Researcher: The target is L-rhamnose mutarotase from Sphingomonas: MTRALFALDLDNDPELIAAYEARHAPGSVWPEIVHDIRQRGYREMEIWRVANRLVMLAEIVPEGLTPSAPELQPIIDQWESEMDAYQRPIASGSPKWLPMTRIFALDEQPAA

The starting nanobody is: EVQLVESGGGLVQAGGSLRLSCVASGISLNDIGMAWYRQPPGNERDWVATINDDGTYYADSVKGRFTVSRDNAKNTLYLQMNSLEPEDTATYYCWDSLRGIWGQGTLVTVSS

In silico complex, binder last:
Amino acid sequence: MTRALFALDLDNDPELIAAYEARHAPGSVWPEIVHDIRQRGYREMEIWRVANRLVMLAEIVPEGLTPSAPELQPIIDQWESEMDAYQRPIASGSPKWLPMTRIFALDEQPAA
Amino acid sequence: EVQLVESGGGLVQAGGSLRLSCVASGISLNDIGMAWYRQPPGNERDWVATINDDGTYYADSVKGRFTVSRDNAKNTLYLQMNSLEPEDTATYYCWDSLRGIWGQGTLVTVSS
């Protein structure tokens, strides 16, 4: 399993933040979206929030991710369009969820 | 600007070889998974090969004939294709699994 982290911001509006969290409560994410996530090779996925900043922590199968099945794309597009109401991308012209760079790993340090 | 640009396609006789290149710009090749896909004329895109930190992975139809590799200094992904068959005729795409970005494709035509 390979770990990946991503960042995304929400509009800094307490009511929109609360609504976004409600859209992700257990049972609230559309079944086709959950299916797509699993089919692509995500084994674990968590979204964490501080203020208006999100961090997604994902565990990915050793074979890596695959693209979404083409027949799922319309409902994925609809879900993402609905998420646009809440989200404020950190960088323009890039995927909403930006991959994060690991800048420190304790295990890579010399013994002390 | 973030993009992936494939090259090295062309017309080749059955039994021949080609090496495809995919140059990334605006991003570095990721360690989670860089992949090659191909789309035969009139068909869906099919997975060909993946390279990540854990190793290399191949579709059964290309095992032993194709080799995926990368050169991080040149920010380039490669696909060495040997013992080409007419069934290998397709547009070949590189794919960044982490960012969901496709290249524009390079056409490979294998004649009998």

Modeller: All structures and binding effects here are model predictions, and experiments might show something different.

Researcher: Numbering each chain sequentially, what does N52L in the binder's CDR2 do?

Modeller: Predicted affinity falls sharply. Asn52 hydrogen-bonds to the backbone of target Pro62, whereas the leucine variant has no reliable pose. Leucine is similar in size but lacks the amide, so that bond probably matters.

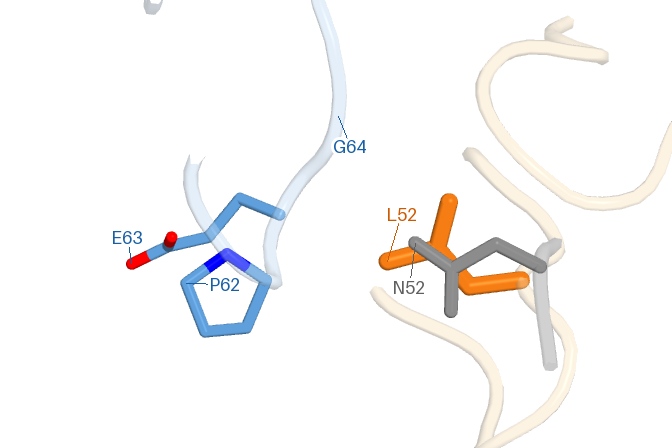
N52L overlaid on the earlier pose near target Pro62, Glu63 and Gly64, with the old side chain gray, the new one orange and target residues blue. Here and below, any dashes link polar atoms that lie close in one sampled model; the description keeps to bonds found in a majority of the models.

Researcher: And Y57F, also in CDR2?

Modeller: It is expected to hurt badly. Tyr57 bonds to the target's Pro62 backbone and rests against its Glu63. With phenylalanine, no convincing complex forms. Only the hydroxyl is removed, which suggests this spot needs a polar group.

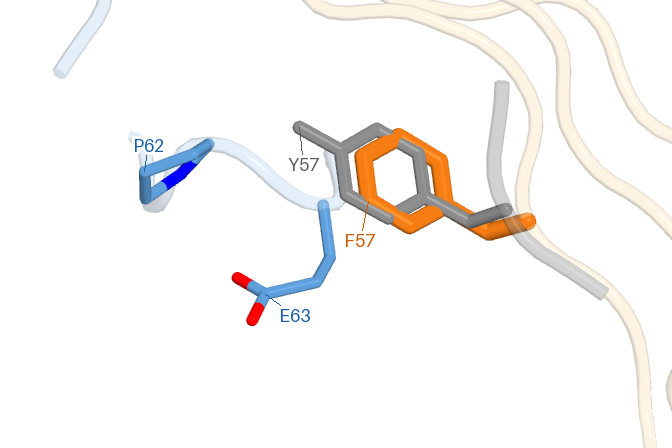
Y57F beside target Pro62 and Glu63.

Researcher: What about D54E in the same loop?

Modeller: It is expected to enhance affinity, and this variant becomes the template. Glutamate keeps the charge and reaches further, but both residues only graze target Thr2 and Pro62, so the contacts don't explain the gain.

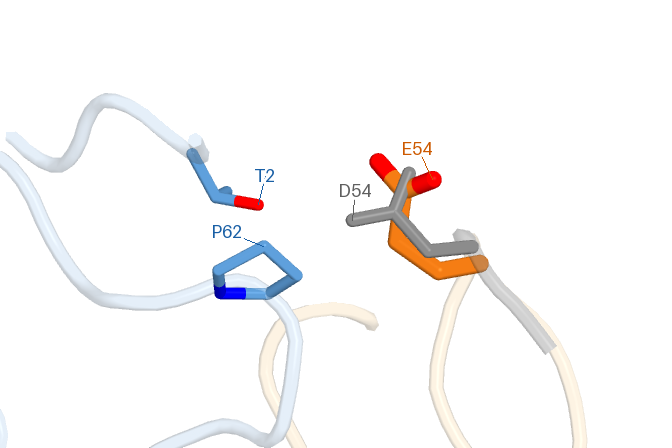
D54E with target Thr2 and Pro62.

Researcher: How does I32L in CDR1 compare with that template?

Modeller: It is expected to be a weaker binder. Ile32 sits against target Thr2 and Ile60, both on strands, while leucine keeps only Thr2. Moving the side chain's branch point seems to spoil the hydrophobic fit with Ile60.

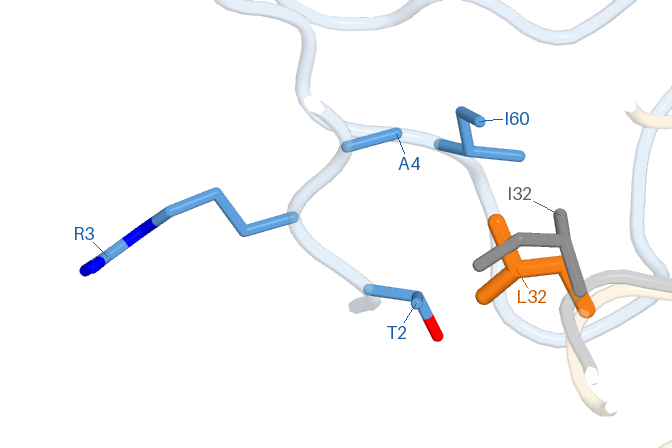
I32L with target Thr2, Arg3, Ala4 and Ile60.

Researcher: Next is S28T+S97I+G100D, spanning CDR1 and CDR3.

Modeller: The combination is computed to be strongly unfavorable, with no dependable pose. Binder Ser28 and Gly100 have no lasting target contacts, and Ser97 only brushes target Arg40 and Leu65. Isoleucine might fit poorly there, but this round cannot separate the three mutations.

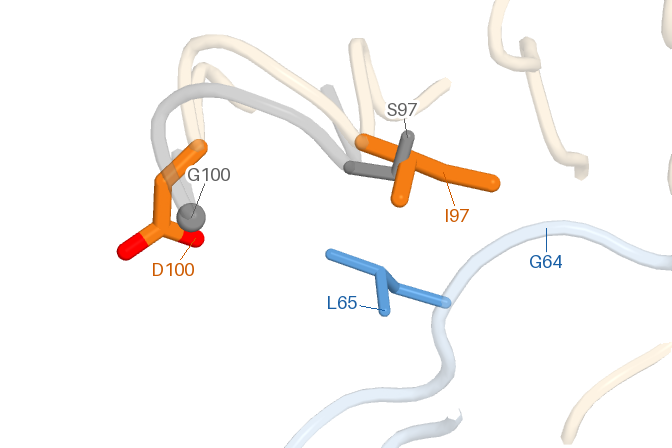
S97I and G100D near target Gly64 and Leu65.

Researcher: What happens with S97Y alone?

Modeller: Predicted affinity rises substantially, making this the new template. Where serine hardly reaches the target, tyrosine lies against its Gly64 and Leu65. Glycine leaves the backbone exposed, which plausibly suits a flat ring. Binder Trp47 and Thr50 also gain contact with target Glu63, Thr50 through a hydrogen bond to its backbone, although binder Ile32 loses target Thr2 and Ile60.

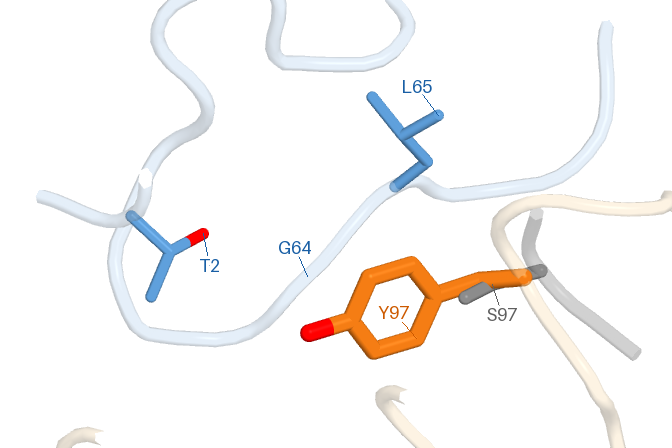
S97Y with target Thr2, Gly64 and Leu65.

Researcher: And R99E, further along CDR3?

Modeller: It is expected to reduce affinity greatly. Arg99 lies against target Pro95 and Pro99, and the glutamate variant finds no clear binding position. No salt bridge is involved beforehand, so the shorter reach could matter as much as the reversed charge.

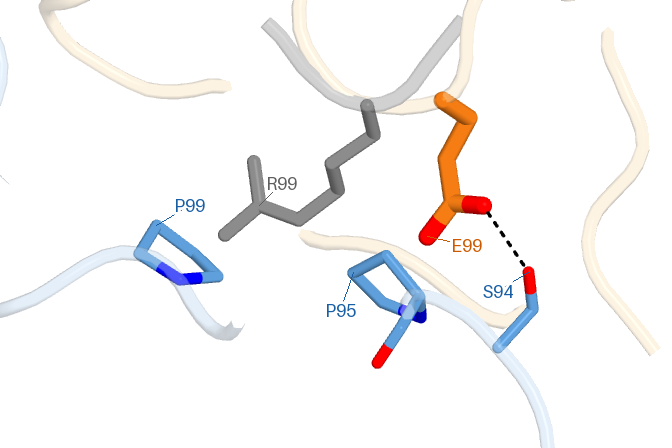
R99E with target Ser94, Pro95 and Pro99.

Researcher: What does L98P do next door?

Modeller: Predicted affinity falls steeply. Leu98 makes hydrophobic contact with target Phe6 and Pro99, while proline leaves the pose uncertain. It reaches less far and restricts the backbone, so it may both remove packing and distort CDR3.

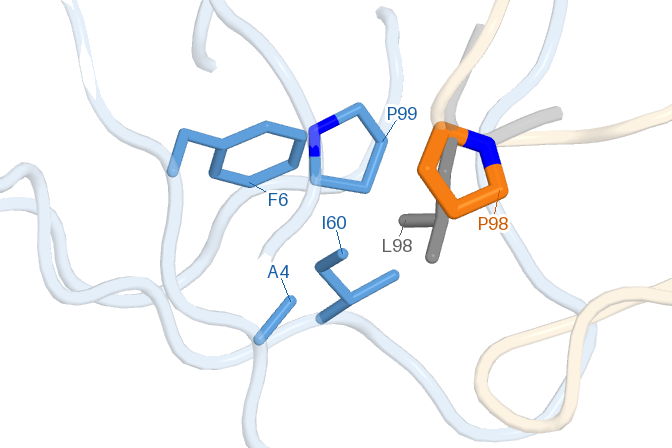
L98P overlaid on the earlier pose near target Ala4, Phe6, Ile60 and Pro99.

Researcher: How about W95M at the start of CDR3?

Modeller: That is expected to be a much weaker binder. Trp95 hydrogen-bonds to the backbone of target Leu65 and leans on its Pro67. The methionine variant has no credible pose, possibly because it lacks both the broad ring and its NH donor.

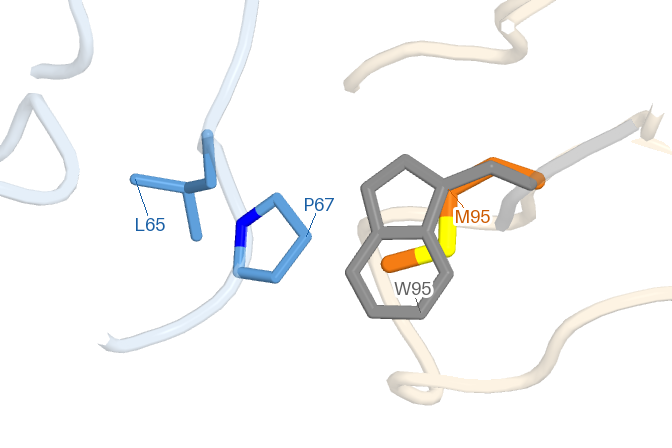
W95M overlaid on the earlier pose near target Leu65 and Pro67.

Researcher: Then comes E54D+Y57N+G100D, which restores the original Asp54.

Modeller: Together they are expected to help, and all three enter the template. Glu54 simply rests on target Thr2, whereas Asp54 bonds to the backbone of Met1 and Thr2 and to Thr2's side chain, while touching Met1 and Pro62. Tyr57 by now only packs against target Pro62, but Asn57 bonds to that backbone and contacts Glu63.

Binder position 100 stays clear of the target, and Arg99 loses target Pro95. The short polar CDR2 side chains may drive the gain, but no mutation is isolated, and aspartate's earlier loss to glutamate suggests context matters.

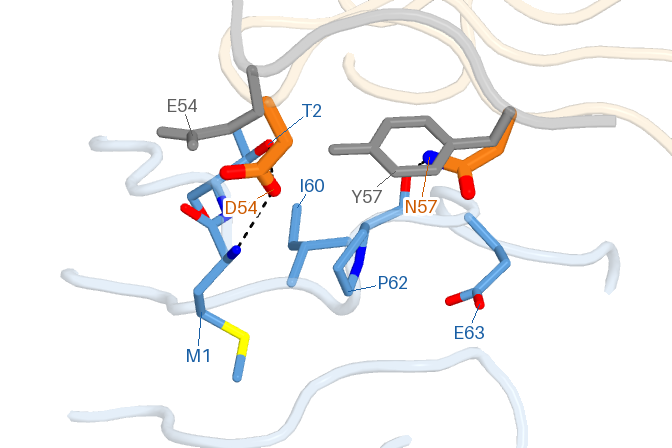
E54D and Y57N with target Met1, Thr2, Ile60, Pro62 and Glu63.

Researcher: What is the effect of Y97K?

Modeller: It is computed to be unfavorable. Tyr97 covers target Gly64 and Leu65. Lysine keeps the Gly64 contact, bonds to the Glu63 backbone and forms a backbone-to-backbone bond with Leu65. However, the pose shifts: binder Glu1 and Val2 bond to target Ser94, and Val2 meets Pro95, while binder Trp47 and Thr50 let go of Glu63. The new bonds apparently don't make up for the arrangement lost with the ring.

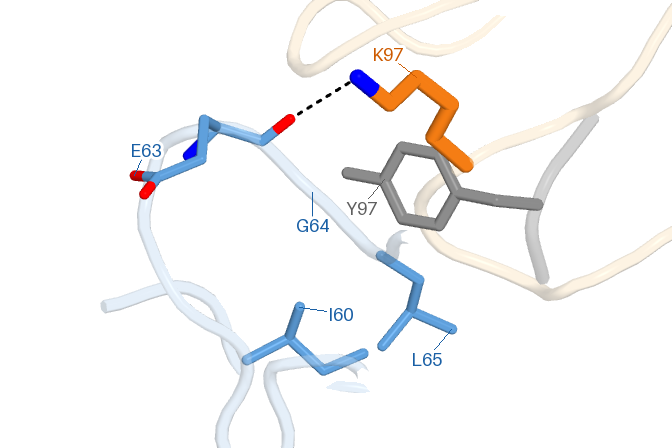
Y97K with target Ile60, Glu63, Gly64 and Leu65.

Researcher: And D31Y+T50S+Y97N, one mutation in each CDR?

Modeller: Predicted affinity falls a long way, and no trustworthy pose remains. Binder Asp31 only skims target Thr101 and Arg102, but Thr50 holds Glu63 and Tyr97 covers Gly64 and Leu65. Losing threonine's methyl or tyrosine's ring could loosen that grip, though the blame can't be assigned.

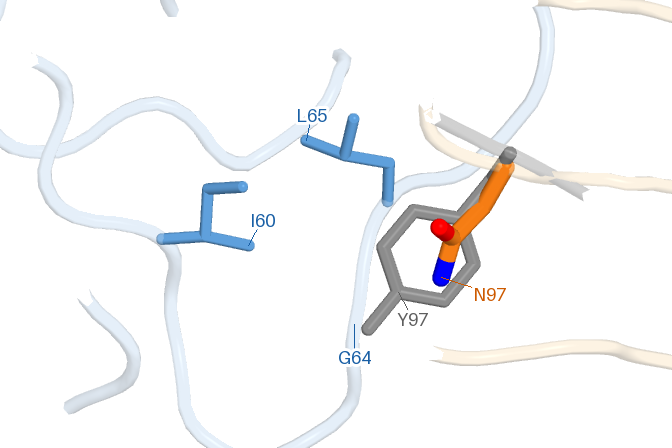
Y97N with target Ile60, Gly64 and Leu65.

Researcher: What about S28T+N30G+R99Y?

Modeller: This set is expected to hurt severely, leaving the binding position unresolved. Ser28 and Asn30 in CDR1 have no persistent target contact, while Arg99 touches target Pro99. A rigid ring may be a poor substitute for arginine's long, flexible chain, but the CDR1 mutations could also disturb their loop.

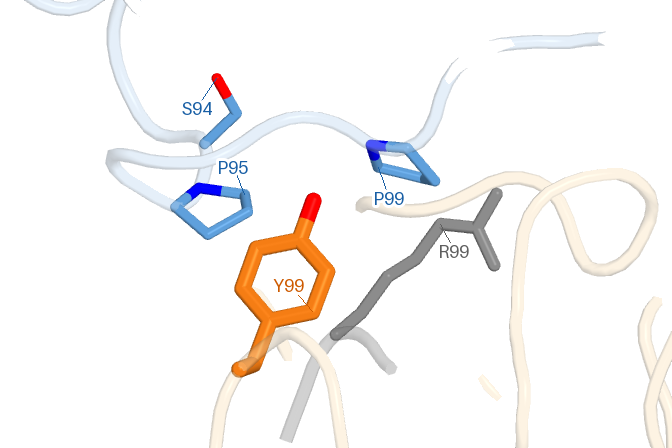
R99Y with target Ser94, Pro95 and Pro99.

Researcher: How does Y97V fare?

Modeller: It is expected to reduce affinity markedly. Tyrosine's packing against target Gly64 and Leu65 gives way to an uncertain pose. Hydrophobicity alone seems insufficient, and short, branched valine probably can't cover this stretch as a ring does.

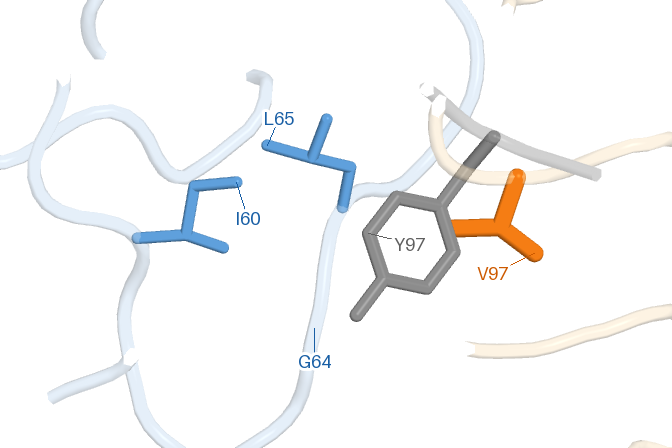
Y97V with target Ile60, Gly64 and Leu65.

Researcher: Back in CDR2, what does N52M do?

Modeller: It is computed to be highly unfavorable. Methionine lies against target Pro62 and Glu63 but gives up asparagine's bond to the Pro62 backbone. Binder Trp47 also loses target Glu63, and Asp54 loses both its bond and its packing with target Met1. As with leucine, a nonpolar side chain seems unable to replace the amide.

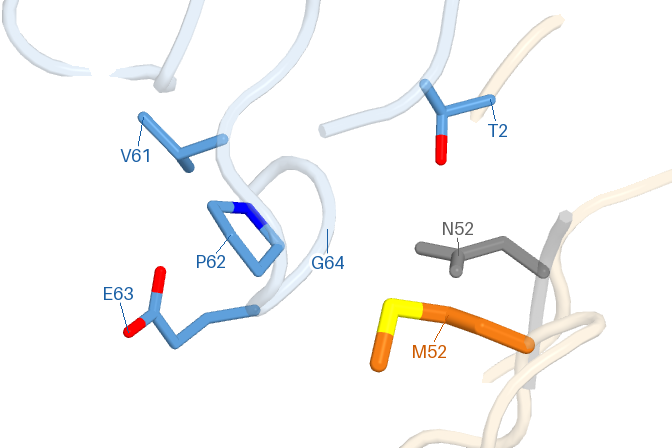
N52M with target Thr2, Val61, Pro62, Glu63 and Gly64.

Researcher: And N52Y+D54Y+Y97A?

Modeller: That variant is expected to be a far weaker binder, with no well-defined pose. Bulky rings replace the small residues that bond to target Met1, Thr2 and Pro62, while alanine removes the ring over target Gly64 and Leu65. Any of these could contribute.

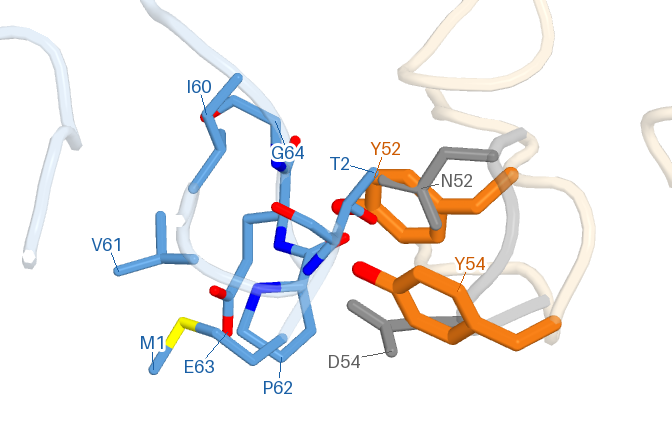
D54Y and N52Y overlaid on the earlier pose near target Met1, Thr2 and Ile60 through Gly64.

Researcher: What does D31W in CDR1 do?

Modeller: Predicted affinity is essentially unchanged, so the template stays. Asp31 scarcely reaches target Thr101 and Arg102, and tryptophan makes no stable contact, although binder Tyr97 gains one with target Ile60. Position 31 appears peripheral enough to tolerate extra bulk without profiting from it.

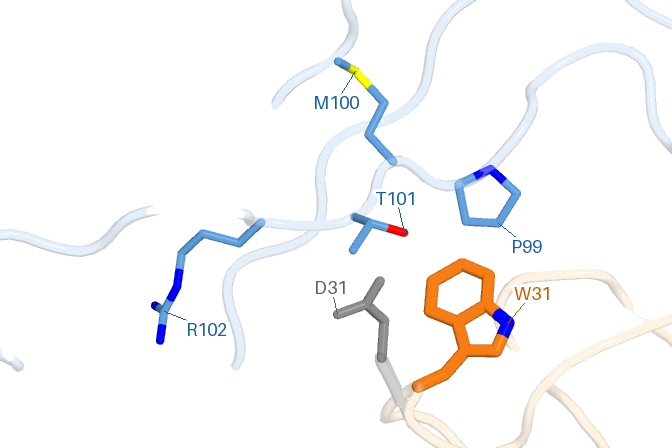
D31W with target Pro99, Met100, Thr101 and Arg102.

Researcher: Which design is best overall?

Modeller: The template carrying Y57N+S97Y+G100D relative to the start. It has a confidently modelled interface and is expected to be a much stronger binder than the original: EVQLVESGGGLVQAGGSLRLSCVASGISLNDIGMAWYRQPPGNERDWVATINDDGTNYADSVKGRFTVSRDNAKNTLYLQMNSLEPEDTATYYCWDYLRDIWGQGTLVTVSS

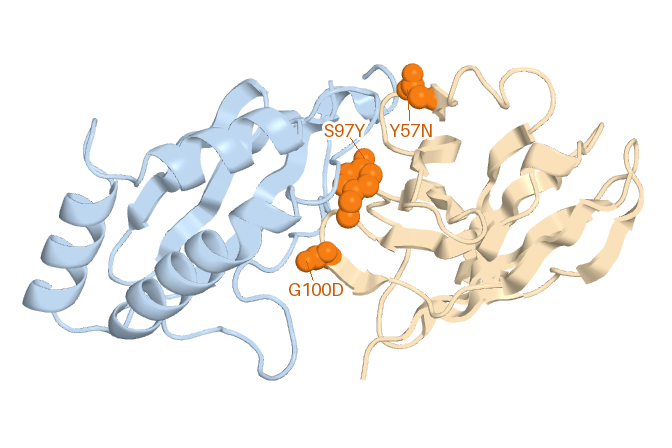
The final complex, with the target pale blue, the binder pale orange and side chains that differ from the start as orange spheres.

Researcher: What does this target want from a binder?

Modeller: The predictions favor a grip on the target's loop from Pro62 to Pro67, much of it through exposed backbone. In CDR2, that means short polar side chains: Asn52 and Asn57 bonding to target Pro62, Thr50 to Glu63, and Asp54 to Met1 and Thr2.

Aromatic rings cover the loop too. Binder Tyr97, the clearest single gain, lies on target Gly64 and Leu65, and Trp95 spans Leu65 to Pro67. From the framework, Trp47 meets target Glu63, while Tyr37 and Trp102 meet Pro67. Alongside, the models favor hydrophobic Leu98 against target Phe6 and Pro99, with the long chain of Arg99 also on Pro99.

They argue against nonpolar replacements at binder positions 52 and 57, giving up the rings at 95 and 97, proline at 98 and glutamate at 99.